Engineer: The target is peptidase M15 from Synergistaceae, possibly just one domain: MRLNDFQITPNFNLREFQCPCCHAVVLHRRLAAAMQRLRGLCACPLVVTSGYRCAPHNAAVGGAANSFHRRGLAADVAVPAGSQSLFREMAKEAGFARTIAYPERSFVHLEVSDE

The starting binder is a nanobody: QVQLQESGGGVVGPGGSLRLACAFSGRTSSILVVAWFRQTPGEERDFVAAINWSGSSTSYGDFVEGRFTITRDNAKNTVNLQMNFLKPEDTADYYCAAIAYDSSDVLEIYWGQGTQVTVSS

Predicted starting complex, target first:
Amino acid sequence: MRLNDFQITPNFNLREFQCPCCHAVVLHRRLAAAMQRLRGLCACPLVVTSGYRCAPHNAAVGGAANSFHRRGLAADVAVPAGSQSLFREMAKEAGFARTIAYPERSFVHLEVSDE
Amino acid sequence: QVQLQESGGGVVGPGGSLRLACAFSGRTSSILVVAWFRQTPGEERDFVAAINWSGSSTSYGDFVEGRFTITRDNAKNTVNLQMNFLKPEDTADYYCAAIAYDSSDVLEIYWGQGTQVTVSS
């Protein structure tokens, strides 16, 4: 059964943001919109490697208890190390409030504000 | 909030047709996608069909095999599921669902109460 299999923006399906352990999803409108803007700026597909994390999964992967992944306000995107500096500039332009590069693990963490 | 009401369920013989409707009220401007699911007792809900709110994109579960059509009626604020060539295995409770943002801008799935479709063998 594909409960979360719905396109919620032109380029993103809700299931891309679901927790891998329980398939639950929490997704804030600001994150969805910023991801779509970033996709437009990059002009290439973005691979979301982590979206919503339920409490057990967040603990299992070593996430902070107050992680924005717990609230549908954060996403990790696969980005080769050499491209992360430019990607983070595009993410700022797309409206992400915070980014963290992980070149050794080839992803960038992105957060929108919780206002 | 978005509110949903299904209608159109009933009893039909094999090979028959039914037309389900899902009517929306409340915060309909926050809807992104409308879908139909079905469920038999003791089973998980099974995806039937989906349409985005603009009406420009549709998708169907594999078991549909071209027999069902999902459409949106903008004027009536409804989404309809035309079901043709019904088989006994289509017997289920049919639920409409709206994927929409709640008042806190968090994406939620809103479910109707369901409408029973029975295809007698």
């Amino acid at each position: 059964m594909r409960l979360n299999d719905f396109q919620i923006t032109p380029n993103f399906n809700l299931r891309e943001f679901q927790c891998p352990c329980c398939h639950a999803v929490v997704l804030h409108r600001r994150l969805a919109a910023a991801m779509q803007r970033l996709r437009g700026l990059c002009a290439c597909p973005l691979v979301v490697t982590s979206g919503y994390r339920c409490a057990p999964h967040n603990a299992a992967v070593g996430g902070a208890a107050n992680s924005f992944h717990r609230r549908g306000l954060a996403a990790d995107v696969a980005v080769p190390a050499g491209s992360q500096s430019l990607f983070r500039e595009m993410a700022k332009e797309a409206g992400f409030a915070r980014t963290i590069a992980y070149p050794e693990r080839s992803f960038v963490h992105l957060e929108v504000s919780d206002e | 909030q978005v509110q949903l009401q299904e209608s159109g369920g009933g009893v039909v013989g094999p090979g028959g047709s039914l037309r389900l409707a899902c009517a929306f009220s409340g915060r309909t401007s926050s809807i992104l996608v409308v879908a139909w699911f079905r469920q038999t007792p003791g089973e998980e809900r099974d995806f039937v069909a989906a349409i985005n709110w603009s009406g420009s994109s549709t998708s169907y579960g594999d078991f549909v095999e071209g027999r069902f059509t999902i459409t949106r009626d903008n004027a009536k604020n409804t989404v309809n599921l035309q079901m043709n060539f019904l088989k006994p295995e289509d017997t289920a409770d049919y639920y409409c669902a709206a994927i929409a943002y709640d008042s806190s801008d968090v994406l939620e799935i809103y479910w109707g109460q369901g409408t029973q479709v029975t295809v007698s063998s």

Where do they meet?

Analyst: On target loop residues M1 to L3, F6 to I8 and V25 to H28, and nearby helical residues including L14 and R29. The binder uses all three CDRs and some framework. Numbering is sequential along each chain, not an antibody scheme. Every structure and outcome here is computed, not measured. Each step is compared with the template, the best design so far.

Engineer: Is the interaction likely to be reinforced by D105S/L107P?

Analyst: No, likely badly undermined, with no reliable pose. In CDR3, D105 forms a salt bridge and backbone hydrogen bond with target R29, while L107 packs against target L14 and L27 and bonds to L27's backbone. Serine lacks the charge and proline the backbone NH, so either could be responsible.

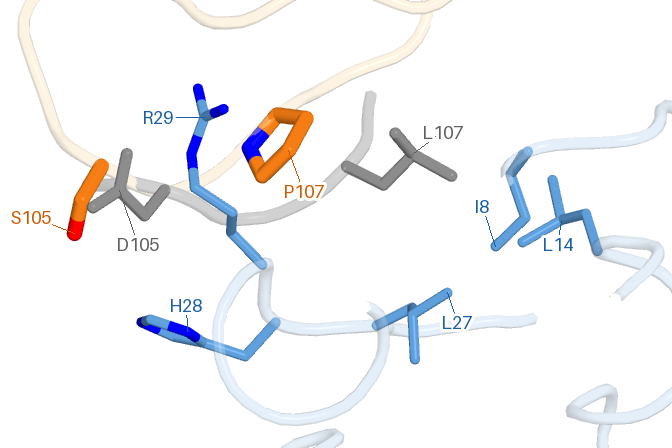
D105S/L107P overlaid on the template's pose near target L14, L27 and R29, with old side chains gray, new ones orange and target residues blue. In every panel, a dashed line is a polar contact in that particular model; the text follows the consensus of the predictions, so the two can differ.

Engineer: Does S104L strengthen predicted binding?

Analyst: No, it stays about the same. This CDR3 residue bonds to target H28 through its backbone, which leucine does equally well.

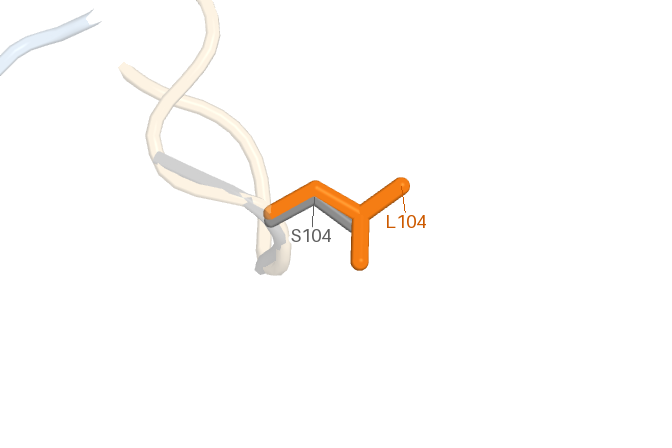
S104L, with no target residue close enough to draw.

Engineer: What does Y101F/D105E/I109L do to the modelled strength of the complex?

Analyst: Weakens it. F101 and E105 keep their contacts with target R29, and L109 gains target L3. But the pose shifts, and binder A35, F37 and I99 lose target F6, which may be the cost.

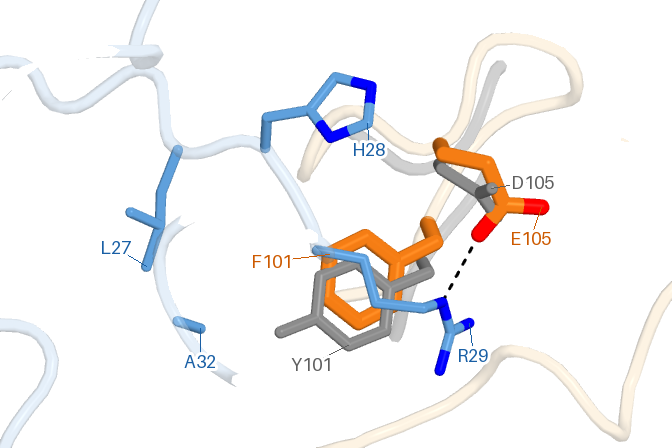
Y101F and D105E near target H28 and R29.

Engineer: How does A35Q/L107Q alter the predicted interaction?

Analyst: It is greatly diminished, and the binder cannot be placed with confidence. A35 in CDR1 touches target F6, and L107 covers target L14 and L27. Polar glutamines probably suit these greasy surfaces poorly.

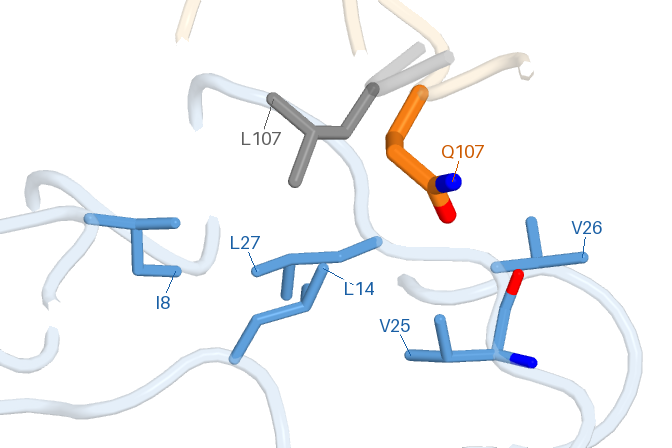
L107Q near target L14 and L27.

Engineer: Is D105W/V106I likely to reinforce the interaction?

Analyst: No, likely severely undermined, leaving no trustworthy pose. V106 only grazes target V26 to H28. Tryptophan cannot replace the salt bridge to target R29, a plausible but unisolated cause.

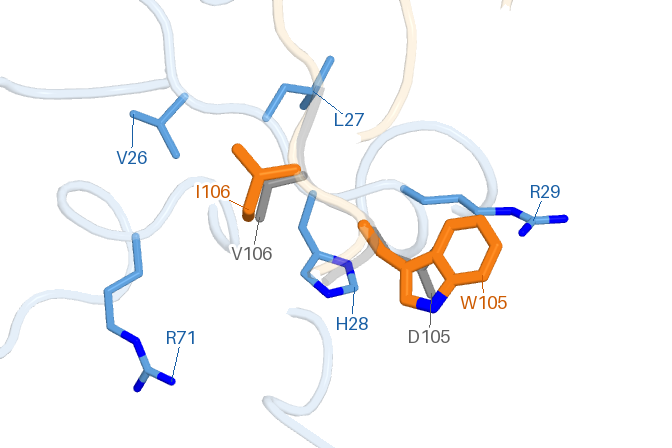
D105W/V106I near target V26, H28 and R29.

Engineer: Does L32A strengthen predicted binding?

Analyst: No, it gets weaker. L32 in CDR1 rests against target I8, which alanine hardly reaches, so lost hydrophobic contact is the likely cost in this template.

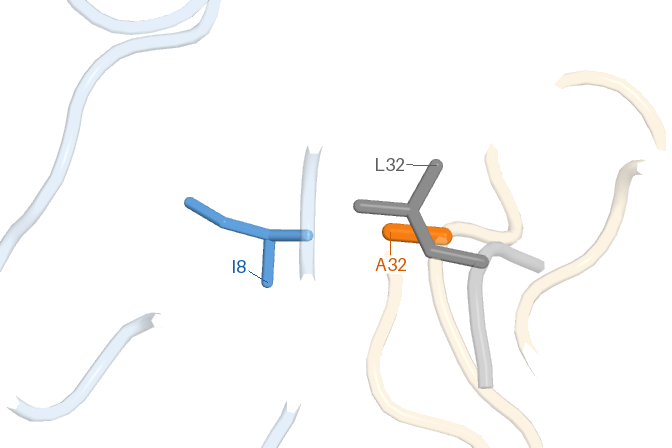
L32A beside target I8.

Engineer: What does I99L/D105G/V106P do to the modelled complex?

Analyst: Weakens it sharply, and no dependable pose emerges. Leucine reshapes the CDR3 contact with target F6, glycine removes the charge facing target R29, and proline constrains the loop. Their effects cannot be separated.

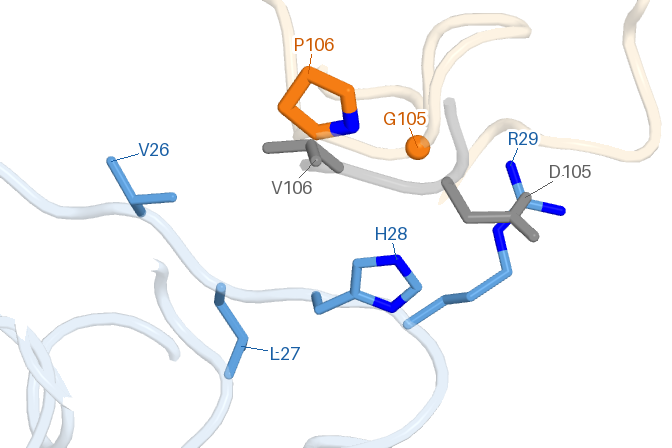
D105G/V106P near target V26 to R29.

Engineer: How does L32F/A50Y/Y101Q alter the predicted interaction?

Analyst: It is greatly diminished, with the binder's placement uncertain. Larger rings at 32 and at CDR2 position 50 may crowd target I8 and F6, while glutamine removes the ring lying against target R29.

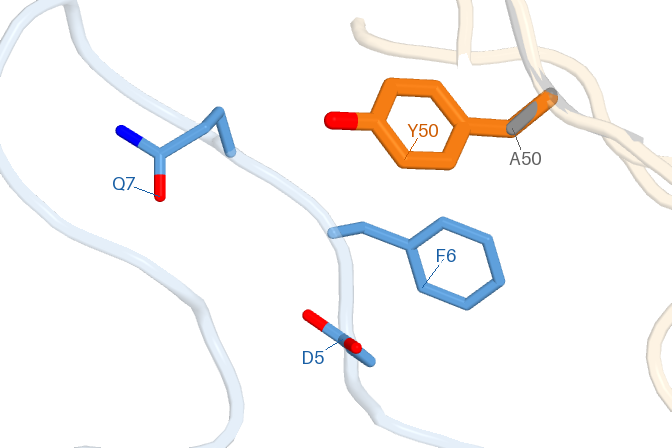
A50Y overlaid on the template's pose near target F6.

Engineer: Is Y101W likely to reinforce the interaction?

Analyst: Yes, likely reinforced, and it becomes the template. Tyrosine packs only against target R29, whereas tryptophan also reaches L27, H28 and A32. Its broader ring probably covers this patch more fully.

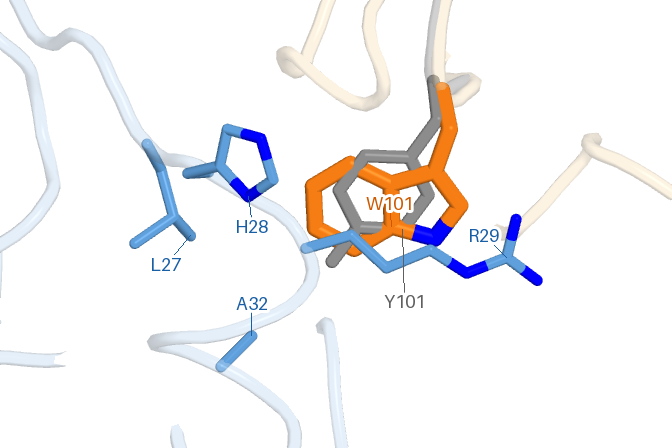
Y101W near target L27, H28, R29 and A32.

Engineer: Does S104D/D105K strengthen predicted binding?

Analyst: No, it gets much weaker, without a credible pose. Lysine puts a positive charge where aspartate pairs with target R29, suggesting repulsion. An acid at 104, beside target H28, evidently cannot rescue the combination.

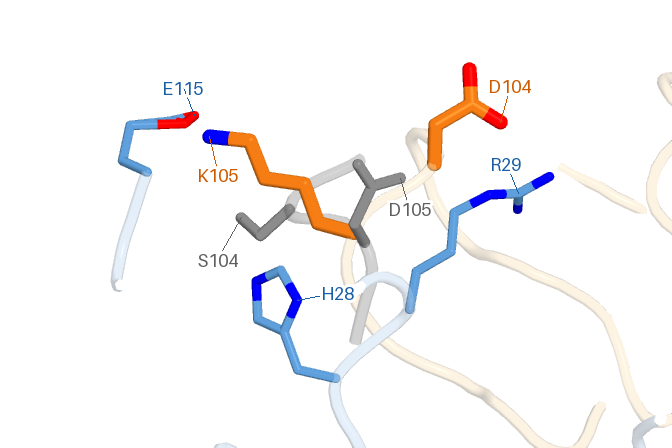
S104D/D105K near target H28 and R29.

Engineer: What does V33T/I99Y do to the modelled complex?

Analyst: Strengthens it, and both changes carry forward. T33 in CDR1 touches target F6 as valine does. Y99 keeps F6, adds target L14 and hydrogen bonds to target L3's backbone, although binder A35 and A50 lose F6. The new contacts point to tyrosine, but it is not tested alone.

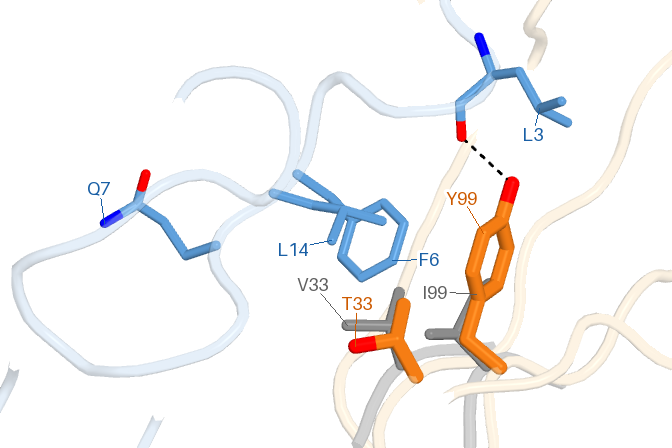
V33T/I99Y near target L3, F6 and L14.

Engineer: How does L32A alter the predicted interaction in this template?

Analyst: It leaves it essentially unaltered, and the template keeps leucine. Alanine again mostly loses target I8, but binder L107 now reaches I8 and A50 regains target F6, perhaps compensating.

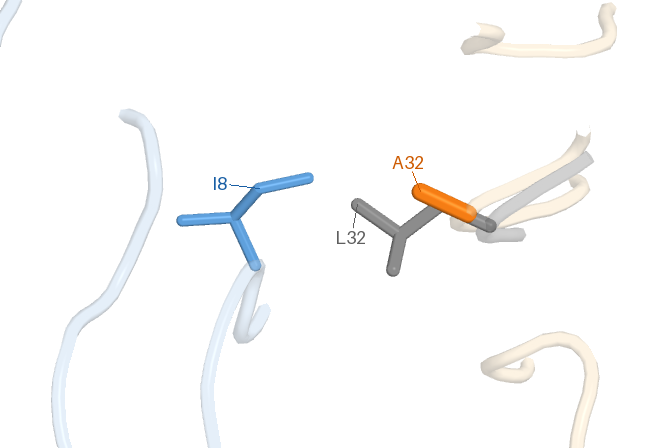
L32A next to target I8.

Engineer: Is Y99L/W101R/S104G likely to reinforce the interaction?

Analyst: No, likely badly undermined, and the pose is unresolved. Leucine cannot make Y99's hydrogen bond to target L3, arginine replaces a broad ring with a like charge near target R29, and glycine may loosen the loop.

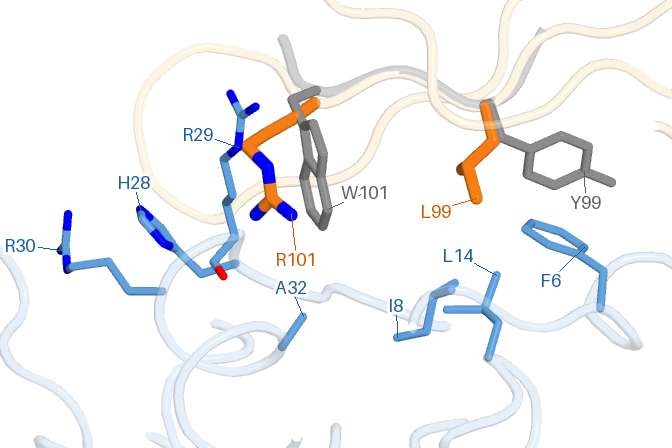
Y99L and W101R overlaid on the template's pose near target F6, L14 and R29.

Engineer: Does L32V/W101Q strengthen predicted binding?

Analyst: No, it gets much weaker, with no convincing pose. Valine shortens the side chain facing target I8, and glutamine gives up tryptophan's coverage of target L27 to R29. I suspect the missing ring, though neither change is isolated.

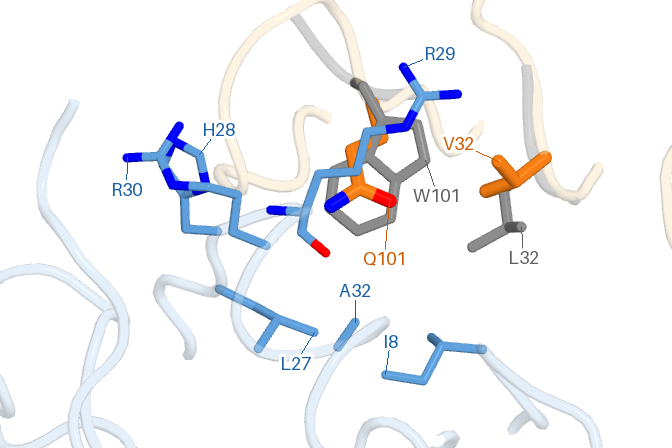
L32V/W101Q overlaid on the template's pose near target I8 and L27 to R29.

Engineer: What does T33V/V106I/L107I do to the modelled complex?

Analyst: Strengthens it, so all three enter the template. I106 packs against target V26 and H28, which valine only skims. I107 keeps target L14 and the backbone bond to L27, adding packing there. Restored V33 stays on target F6, joined by binder A35, F37 and F47. Better hydrophobic packing seems to outweigh S104's lost bond to target H28.

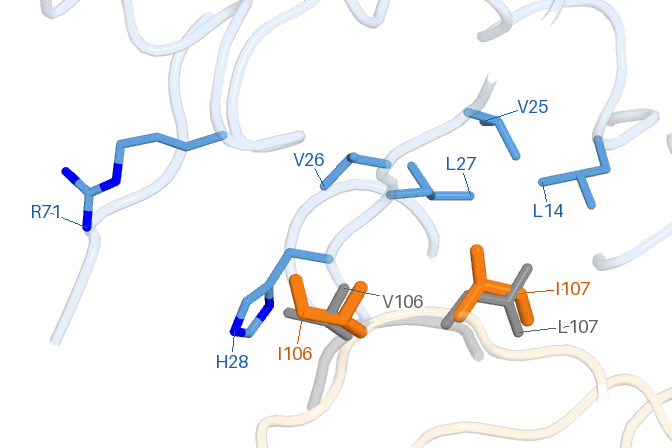
V106I and L107I near target L14 and V26 to H28.

Engineer: How does D105P alter the predicted interaction?

Analyst: It is greatly diminished. The backbone bond to target R29 survives, but the salt bridge goes, and binder L32, A35 and F37 lose contacts with target I8 or F6. New hydrogen bonds from binder W101 and D102 do not compensate. This single change suggests the charge matters, though proline's rigidity may contribute.

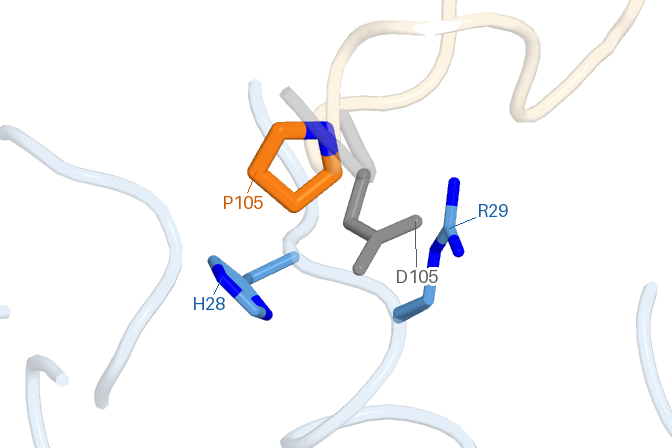
D105P beside target H28 and R29.

Engineer: Is Y99L/W101Y/I106W likely to reinforce the interaction?

Analyst: No, likely undermined. W106 spreads further, reaching target R71 to L73, but L99 retains only target L14 and Y101 only target R29. Binder R27 also approaches the like-charged R29. The extra coverage apparently cannot offset these costs.

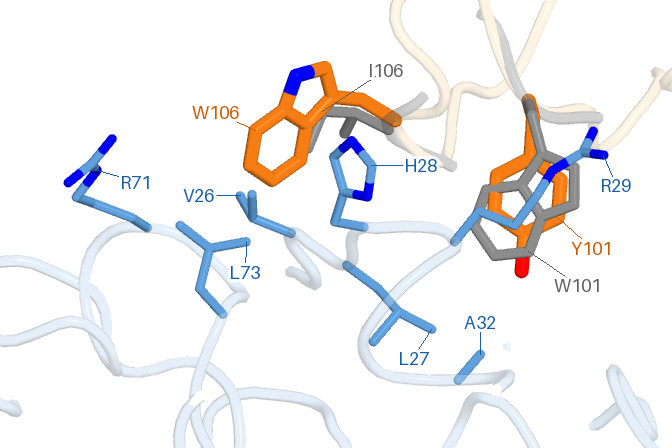
W101Y and I106W near target V26 to R29, R71 and L73.

Engineer: Does L32R/Y99A strengthen predicted binding?

Analyst: No, it gets weaker. R32 trades packing on target I8 for a hydrogen bond to its backbone. A99 keeps target F6 but loses L14 and both the packing and hydrogen bond with L3, plausibly the greater loss.

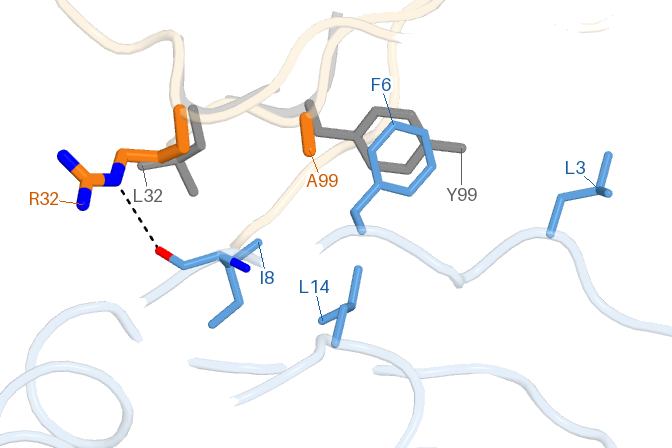
L32R/Y99A near target L3, F6, I8 and L14.

Engineer: What does L32V/I107Y do to the modelled complex?

Analyst: Weakens it sharply. V32 still touches target I8. Y107 keeps target L14 and its backbone bond but packs against V25 instead of L27, and binder Y99 loses packing on target L3. Tyrosine may be too bulky here, though these modest shifts do not fully explain the drop.

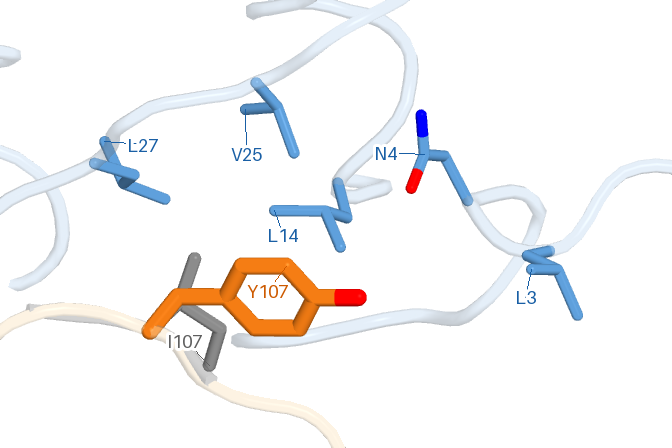
I107Y near target L14, V25 and L27.

Engineer: Which design is best overall?

Analyst: The one carrying I99Y/Y101W/V106I/L107I, with a confidently modelled interface and predicted binding far better than the start: QVQLQESGGGVVGPGGSLRLACAFSGRTSSILVVAWFRQTPGEERDFVAAINWSGSSTSYGDFVEGRFTITRDNAKNTVNLQMNFLKPEDTADYYCAAYAWDSSDIIEIYWGQGTQVTVSS

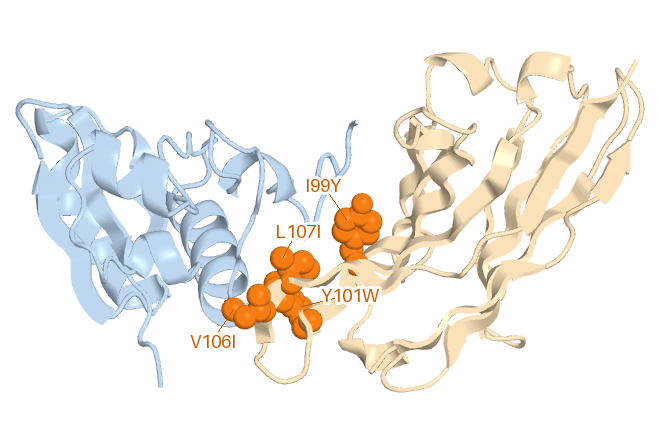
The final complex, with the target pale blue, the binder pale orange and side chains differing from the start as orange spheres.

Engineer: What does this target want from a binder?

Analyst: The predictions favor a hydrophobic face with a charged anchor, built largely on CDR3. They favor aspartate at 105 against target R29, tryptophan at 101 across target L27, H28, R29 and A32, and tyrosine at 99 to pack on target L3, F6 and L14 while bonding to L3's backbone. Isoleucine suits 106 and 107, with 107's backbone free to pair with target L27. Around target F6, they favor small residues at 33, 35 and 50 alongside framework F37 and F47. Position 104 tolerates leucine, and the value of L32 depends on its surroundings.

They argue against losing the acid at 105 or shrinking the rings at 99 and 101. Proline at 105 to 107, glutamine or tyrosine at 107, and bulk at 35 or 50 also look best avoided, though most of that evidence comes from combined changes.